# Side-chain changes in a minibinder against a Thiothrix YD repeat-containing protein

The starting design was a 92-residue minibinder modelled against a YD repeat-containing protein from Thiothrix, possibly a single domain of it.

Target sequence: MSIGYAVQKGTLIYIYDHNGKQITSVSAPGRWPEDGLKGFSPNAINVQKGTLIYHYDETGHMIGRPLPAQQPTHANHQTKHLLSA

Starting design: SSLPYYQLTFRIDGVTMVIPANLSAEELARMFARAVVNVFLSEGVDVRSVSERTIRRIAERADRIARRQGHPYASLARVVARELRRELRKAQ

Here is the predicted structure of the unmutated complex.
């Protein structure tokens, strides 16, 4: 079953198939404006929490290790000096 | 990469919706409208009470957001409003 679209309301991310039927939901509390649902592939949603991107499959289980976010974040402001030189 | 597919991200009234960008305006509007109505239902909103002003505001926001993300569609606001009205009627 592949992911058709995803919707975040508050701390919950709802995962839907291509027909709009809900497959599951994932809890994704966040602290910063950039936190939360960022995208998806056919088999996983991408969720930012702080400096890391987490991946959850369509049943809500975390896949692999979280990866670094590719852009500066509020949680990573201490390293911003590297970007302006 | 955290963005392996072309996708649109809509942030409207505290809700984030991620929807594929490689759809026709009608397919996108239908999927978006279903997502919006599902949120209304999950929050216990009486779908009969959703005003025409709210429908147009959401549709205009979706159109502006799609344009900002490089995916302008002709008449997207009109198509989204039409699909929202249709989905709201179905939910009654």
């Amino acid at each position: 079953m592949s992911i058709g679209y995803a919707v975040q309301k508050g701390t919950l991310i709802y995962i839907y198939d291509h027909n709009g039927k809900q497959i599951t939901s994932v809890s994704a509390p966040g602290r910063w404006p950039e936190d939360g649902l960022k995208g998806f592939s056919p088999n996983a949603i991408n969720v930012q929490k702080g400096t890391l991107i987490y991946h959850y499959d369509e049943t809500g289980h975390m896949i692999g290790r979280p990866l670094p976010a590719q852009q500066p974040t509020h949680a990573n402001h201490q390293t911003k000096h590297l970007l302006s030189a | 990469s955290s963005l392996p597919y072309y996708q649109l991200t809509f942030r409207i009234d505290g809700v984030t919706m991620v929807i594929p960008a490689n759809l026709s305006a009608e397919e996108l509007a239908r999927m978006f409208a279903r997502a919006v109505v599902n949120v209304f239902l999950s929050e216990g909103v009486d779908v009969r009470s959703v005003s025409e002003r709210t429908i147009r505001r959401i549709a205009e926001r979706a159109d502006r957001i799609a344009r900002r993300q490089g995916h302008p569609y002709a008449s997207l606001a009109r198509v989204v409003a039409r699909e929202l009205r249709r989905e709201l009627r179905k939910a009654q």

The binder's second strand paired with a target strand through backbone hydrogen bonds, from binder Thr16 and Val18 to target Gln8 and Ala6. Binder Gln7, Val18 and Pro20 gathered around target Phe40, while the binder's first helix lay across target Tyr5, Tyr16 and Lys9. All structures and outcomes were computed, and none was measured experimentally. Each change was made to the best design so far, called the working design.

## Design 1: glutamine 7 to arginine

Introducing arginine in place of glutamine 7 was predicted to lower binding sharply. Gln7, in the binder's first strand, had rested against target Phe40 and hydrogen-bonded to its backbone. The variant could not be placed reliably, perhaps because the longer, charged side chain could not reproduce that fit.

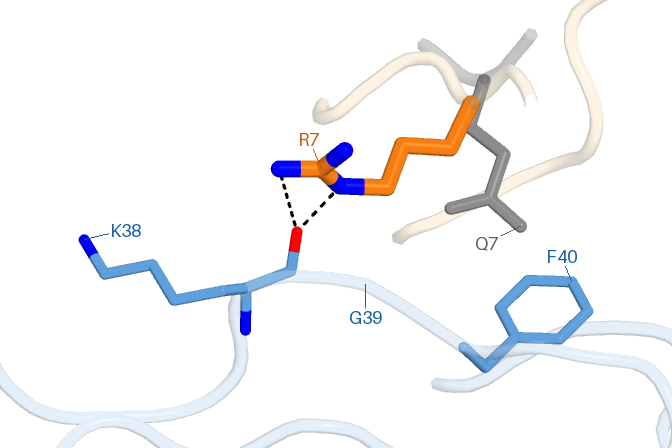
Glutamine 7 to arginine beside target Lys38, Gly39 and Phe40, with the old side chain gray, the new one orange and target residues blue. These views use one predicted model apiece and draw its polar contacts as dashes; some don't hold up in repeat predictions, and the text doesn't count them.

## Design 2: arginine 34 to glutamate

The arginine 34 to glutamate variant outperformed the working design in predicted binding. In the first helix, Arg34 had hydrogen-bonded to the backbone of target Asn19, whereas Glu34 only grazed target Tyr5, Asn19 and Gly20. These contacts did not explain the gain. The variant became the working design.

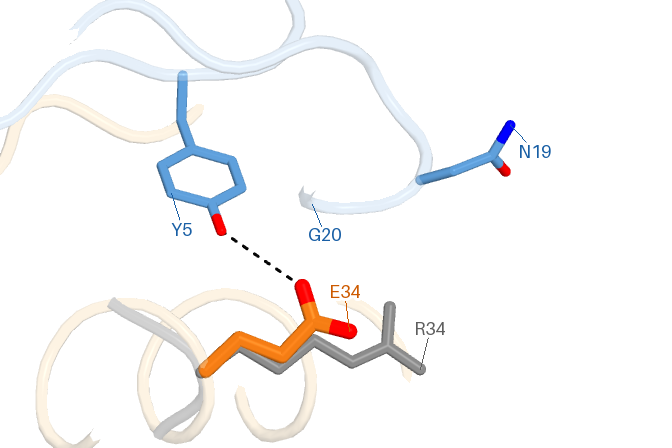
Arginine 34 to glutamate, with target Tyr5, Asn19 and Gly20.

## Design 3: alanine 81 to glutamate

Changing alanine 81 to glutamate greatly reduced predicted binding. Ala81, in the third helix, had no lasting contact with the target, yet the variant found no dependable binding position. A larger, charged residue may have disturbed the binder's own fold.

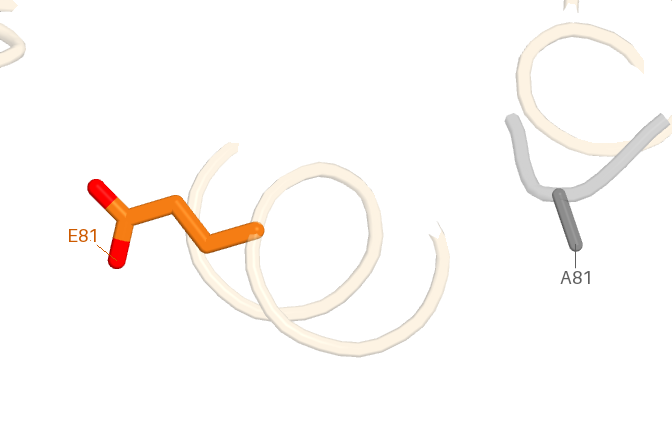
Alanine 81 to glutamate, overlaid on the earlier design's pose, with no target residue near enough to draw.

## Design 4: aspartate 13 to asparagine, isoleucine 19 to aspartate

With aspartate 13 changed to asparagine and isoleucine 19 to aspartate, the binder was expected to bind far worse. Asp13, in a loop, had brushed target Lys9, and Ile19, in the second strand, had brushed target Tyr5. The new complex was poorly defined. Removing an acid near a lysine and adding one beside an aromatic ring could each have contributed.

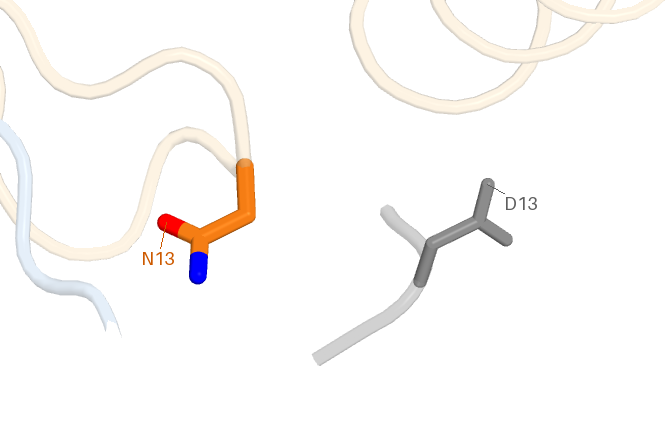
Aspartate 13 to asparagine, overlaid on the earlier design's pose, with no target residue near enough to draw.

## Design 5: methionine 31 to phenylalanine

Changing methionine 31 to phenylalanine gave what was predicted to be a much poorer binder. Like Met31, Phe31 lay against target Tyr5 from the first helix, and it also reached target His18. The rigid ring may have fitted less well than flexible methionine, despite the added contact.

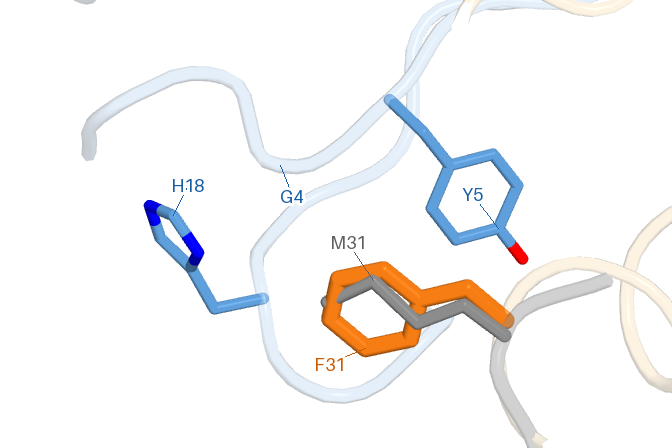
Methionine 31 to phenylalanine, with target Gly4, Tyr5 and His18.

## Design 6: threonine 16 to histidine, glutamate 34 to tryptophan

Changing threonine 16 to histidine and glutamate 34 to tryptophan was predicted to weaken binding severely. Thr16 had paired with the backbone of target Gln8, and Glu34 had skimmed target Tyr5, Asn19 and Gly20. With both rings present, the binder's placement became uncertain, and neither could be blamed alone.

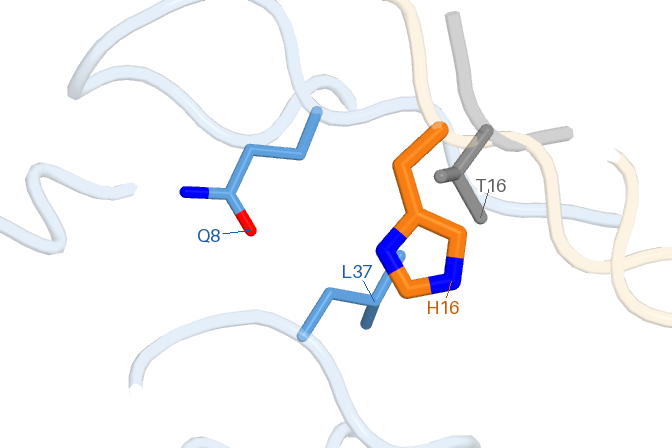
Threonine 16 to histidine, with target Gln8 and Leu37.

## Design 7: glutamine 7 to glutamate, threonine 16 to leucine

The variant combining glutamine 7 to glutamate with threonine 16 to leucine fell far below the working design in modelled binding. No reliable complex remained to show the former contacts with target Phe40 and Gln8. Glutamate lacks glutamine's hydrogen-bond donor, a possible cause, although the changes were not separated.

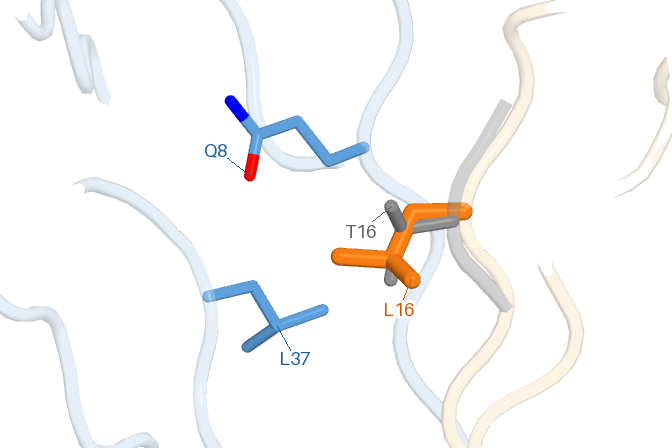
Threonine 16 to leucine, with target Gln8 and Leu37.

## Design 8: glutamine 7 to serine, proline 20 to threonine

Changing glutamine 7 to serine and proline 20 to threonine cut predicted binding steeply. Both original residues had touched target Phe40, and Pro20, in the second strand, had also met target Gly4. The variant had no convincing placement, possibly because small hydroxyl side chains covered the aromatic ring poorly.

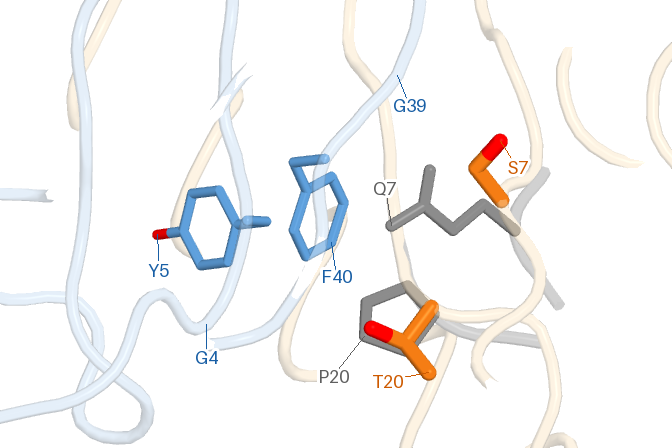
Proline 20 to threonine and glutamine 7 to serine, with target Gly4, Tyr5, Gly39 and Phe40.

## Design 9: threonine 16 to leucine, methionine 17 to valine

With threonine 16 changed to leucine and methionine 17 to valine, the binder was expected to bind worse. Leu16 kept the backbone bond to target Gln8 and added packing against Gln8 and Leu37. Val17, like Met17, touched target Val7, though perhaps less snugly. That a leucine at 16 allowed a defined complex here suggested that Glu7 had contributed to the loss in design 7.

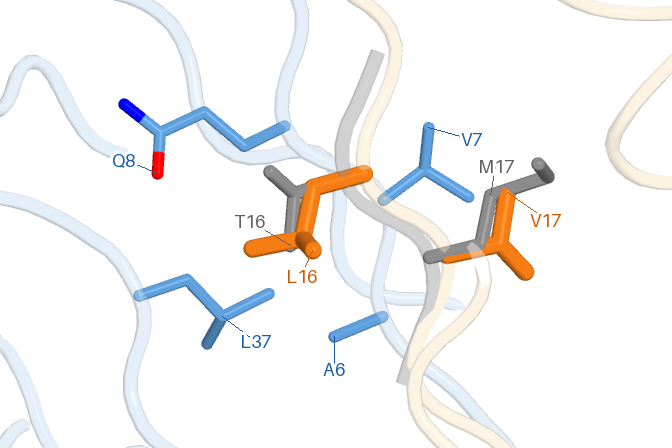
Threonine 16 to leucine and methionine 17 to valine, with target Ala6, Val7, Gln8 and Leu37.

## Design 10: isoleucine 19 to methionine, serine 42 to arginine

Changing isoleucine 19 to methionine and serine 42 to arginine gave a better predicted binder. Met19 settled against target Tyr5, which isoleucine had only grazed. In the first helix, Ser42 had made no consistent contact, whereas Arg42 lay against target Tyr14 and hydrogen-bonded to target Gln22.

The longer reach of these side chains apparently outweighed the loss of two contacts, binder Val15 with target Lys9 and binder Asn38 with target Tyr16. Their separate contributions were unknown, and both were carried forward in the new working design.

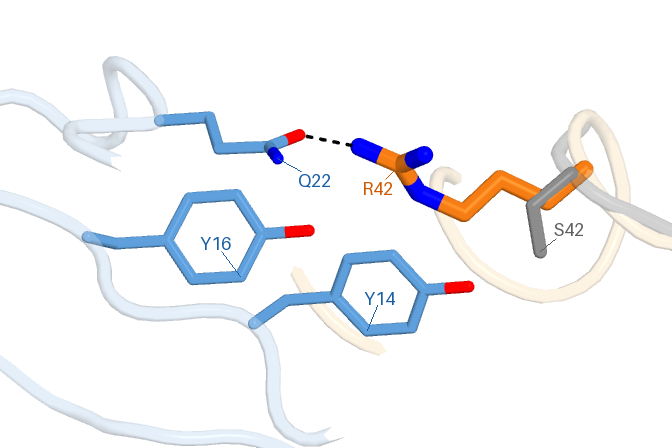
Serine 42 to arginine, with target Tyr14, Tyr16 and Gln22.

## Design 11: methionine 17 to leucine

Introducing leucine in place of methionine 17 was predicted to lower binding. Both residues touched target Val7. Together with design 9, this suggested that an unbranched, flexible side chain suited the site better than a branched one.

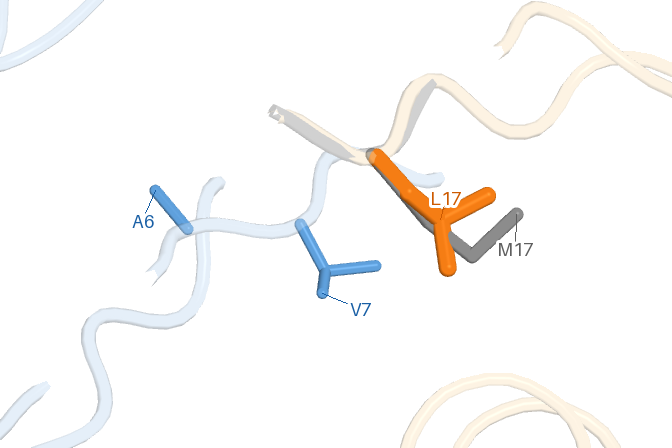
Methionine 17 to leucine, with target Ala6 and Val7.

## Design 12: glutamate 34 to tyrosine

The glutamate 34 to tyrosine variant greatly underperformed the working design in computed binding. Tyr34 made only glancing contact with target Tyr5, Tyr16 and Gly20, and no longer met Asn19. Binder Asp13 and Val39 gained contacts with target Lys9, hinting at a shifted fit. As in design 6, a large ring here accompanied a large loss.

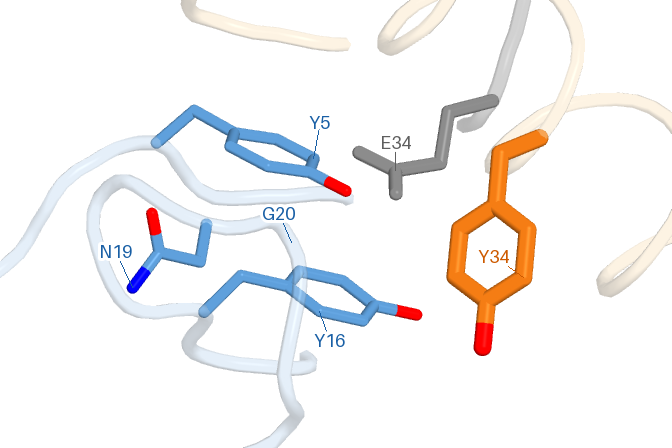
Glutamate 34 to tyrosine, with target Tyr5, Tyr16, Asn19 and Gly20.

## Design 13: valine 18 to lysine

Changing valine 18 to lysine sharply reduced predicted binding. Lys18 kept valine's backbone bond to target Ala6 and its packing against target Leu37, Gly39 and Phe40. It also touched target Lys38 and hydrogen-bonded to its backbone. Elsewhere, binder Val15 regained target Lys9, and binder Arg42 bonded to target Tyr16. These additions probably could not offset placing a positive charge on a nonpolar patch beside another lysine.

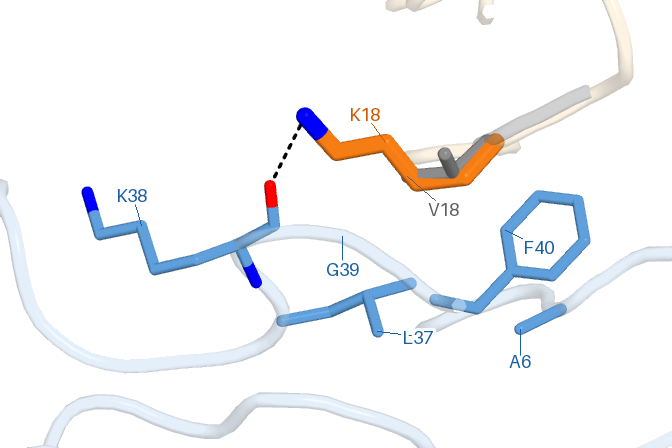
Valine 18 to lysine, with target Ala6, Leu37, Lys38, Gly39 and Phe40.

## Design 14: arginine 42 to leucine, glutamate 43 to arginine

With arginine 42 changed to leucine and glutamate 43 to arginine, the binder was expected to bind much worse. Leu42 still touched target Tyr14 but lost the hydrogen bond to target Gln22. Arg43 lay against target Lys9, as Glu43 had, now pairing like charges. Either could have contributed, and a new contact between binder Gln7 and target Gly39 did not compensate.

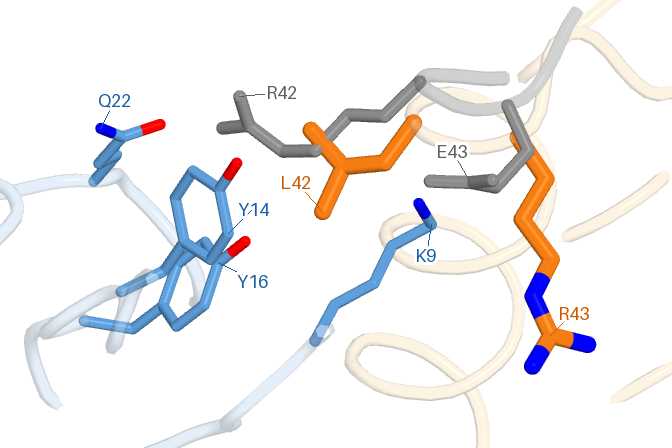
Arginine 42 to leucine and glutamate 43 to arginine, with target Lys9, Tyr14, Tyr16 and Gln22.

## Design 15: threonine 16 to isoleucine

Changing threonine 16 to isoleucine was predicted to be roughly neutral. Ile16 preserved the backbone bond to target Gln8 and added side-chain contact with it. Both residues are beta-branched and favor strands, which may explain the tolerance. Thr16 was retained.

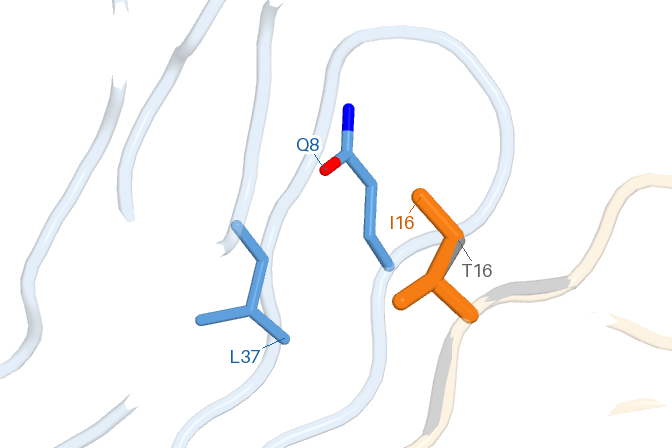
Threonine 16 to isoleucine, with target Gln8 and Leu37.

## Design 16: alanine 35 to serine

Introducing serine in place of alanine 35 was predicted to lower binding substantially. Ala35, in the first helix, had sat against target Tyr5, and Ser35 hydrogen-bonded to it instead. Binder Asp13 and Val39 again picked up target Lys9. The hydroxyl may have cost more to bury than its bond returned.

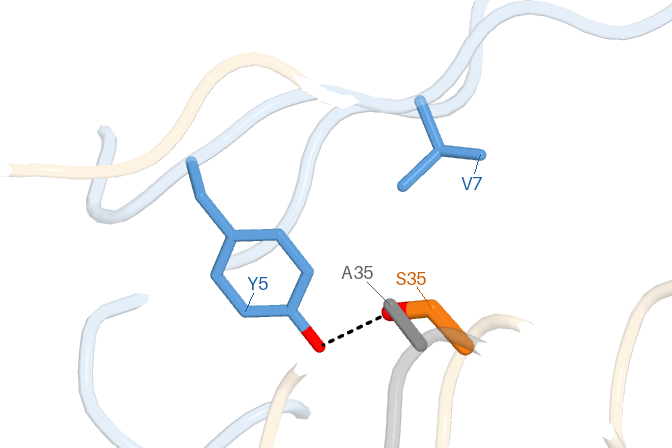
Alanine 35 to serine, with target Tyr5 and Val7.

## Design 17: methionine 19 to isoleucine, arginine 42 to glutamate

The variant combining methionine 19 to isoleucine with arginine 42 to glutamate underperformed the working design in predicted binding. Ile19 only brushed target Tyr5 and Phe40, and Glu42 kept target Tyr14 but lost the bond to Gln22. Binder Val15 and Asn38 recovered their contacts with target Lys9 and Tyr16, and Asn38 also bonded to target Tyr5. This largely reversed the exchange in design 10, again without isolating either position.

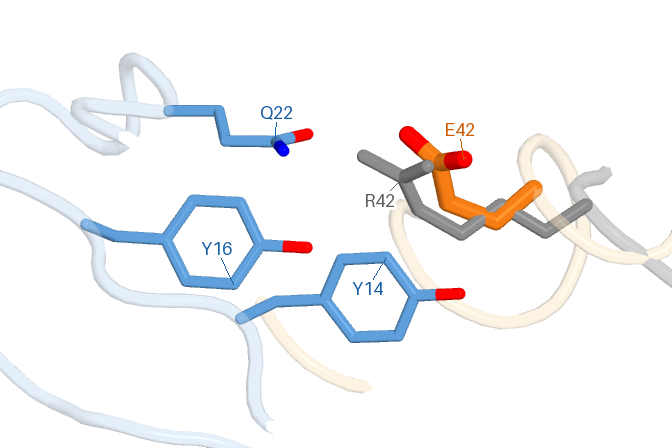
Arginine 42 to glutamate, with target Tyr14, Tyr16 and Gln22.

## The final design

Design 10 was the best overall, carrying arginine 34 to glutamate, isoleucine 19 to methionine and serine 42 to arginine. Its interface was modelled with confidence, and it was predicted to bind far better than the starting design.

Final sequence: SSLPYYQLTFRIDGVTMVMPANLSAEELARMFAEAVVNVFLREGVDVRSVSERTIRRIAERADRIARRQGHPYASLARVVARELRRELRKAQ

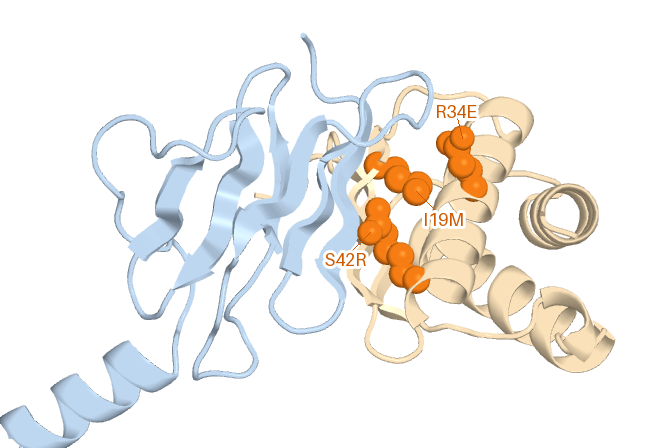
The final complex, with the target pale blue, the binder pale orange and side chains that differ from the start as orange spheres.

## What the predictions favored

The predictions favored a binder strand paired with target Ala6 and Gln8. Along it, they favored threonine or isoleucine at 16, methionine at 17 against target Val7, and nonpolar valine at 18 against target Leu37, Gly39 and Phe40. Binder Gln7 and Pro20 completed the cover of Phe40, although Pro20 was never changed alone.

Around target Tyr5, they favored flexible methionines at binder positions 19 and 31 and a small, nonpolar alanine at 35. Elsewhere in the first helix, they favored glutamate at 34, arginine at 42 reaching target Tyr14 and Gln22, and glutamate at 43 beside target Lys9. Support for positions 19, 42 and 43 came only from paired changes.

The predictions argued against replacing binder Gln7, adding aromatic rings at 31 or 34, branching at 17, a hydroxyl at 35, lysine at 18, and glutamate at 81, away from the interface. Extra contacts alone were a poor guide, since several variants gained them while losing predicted binding.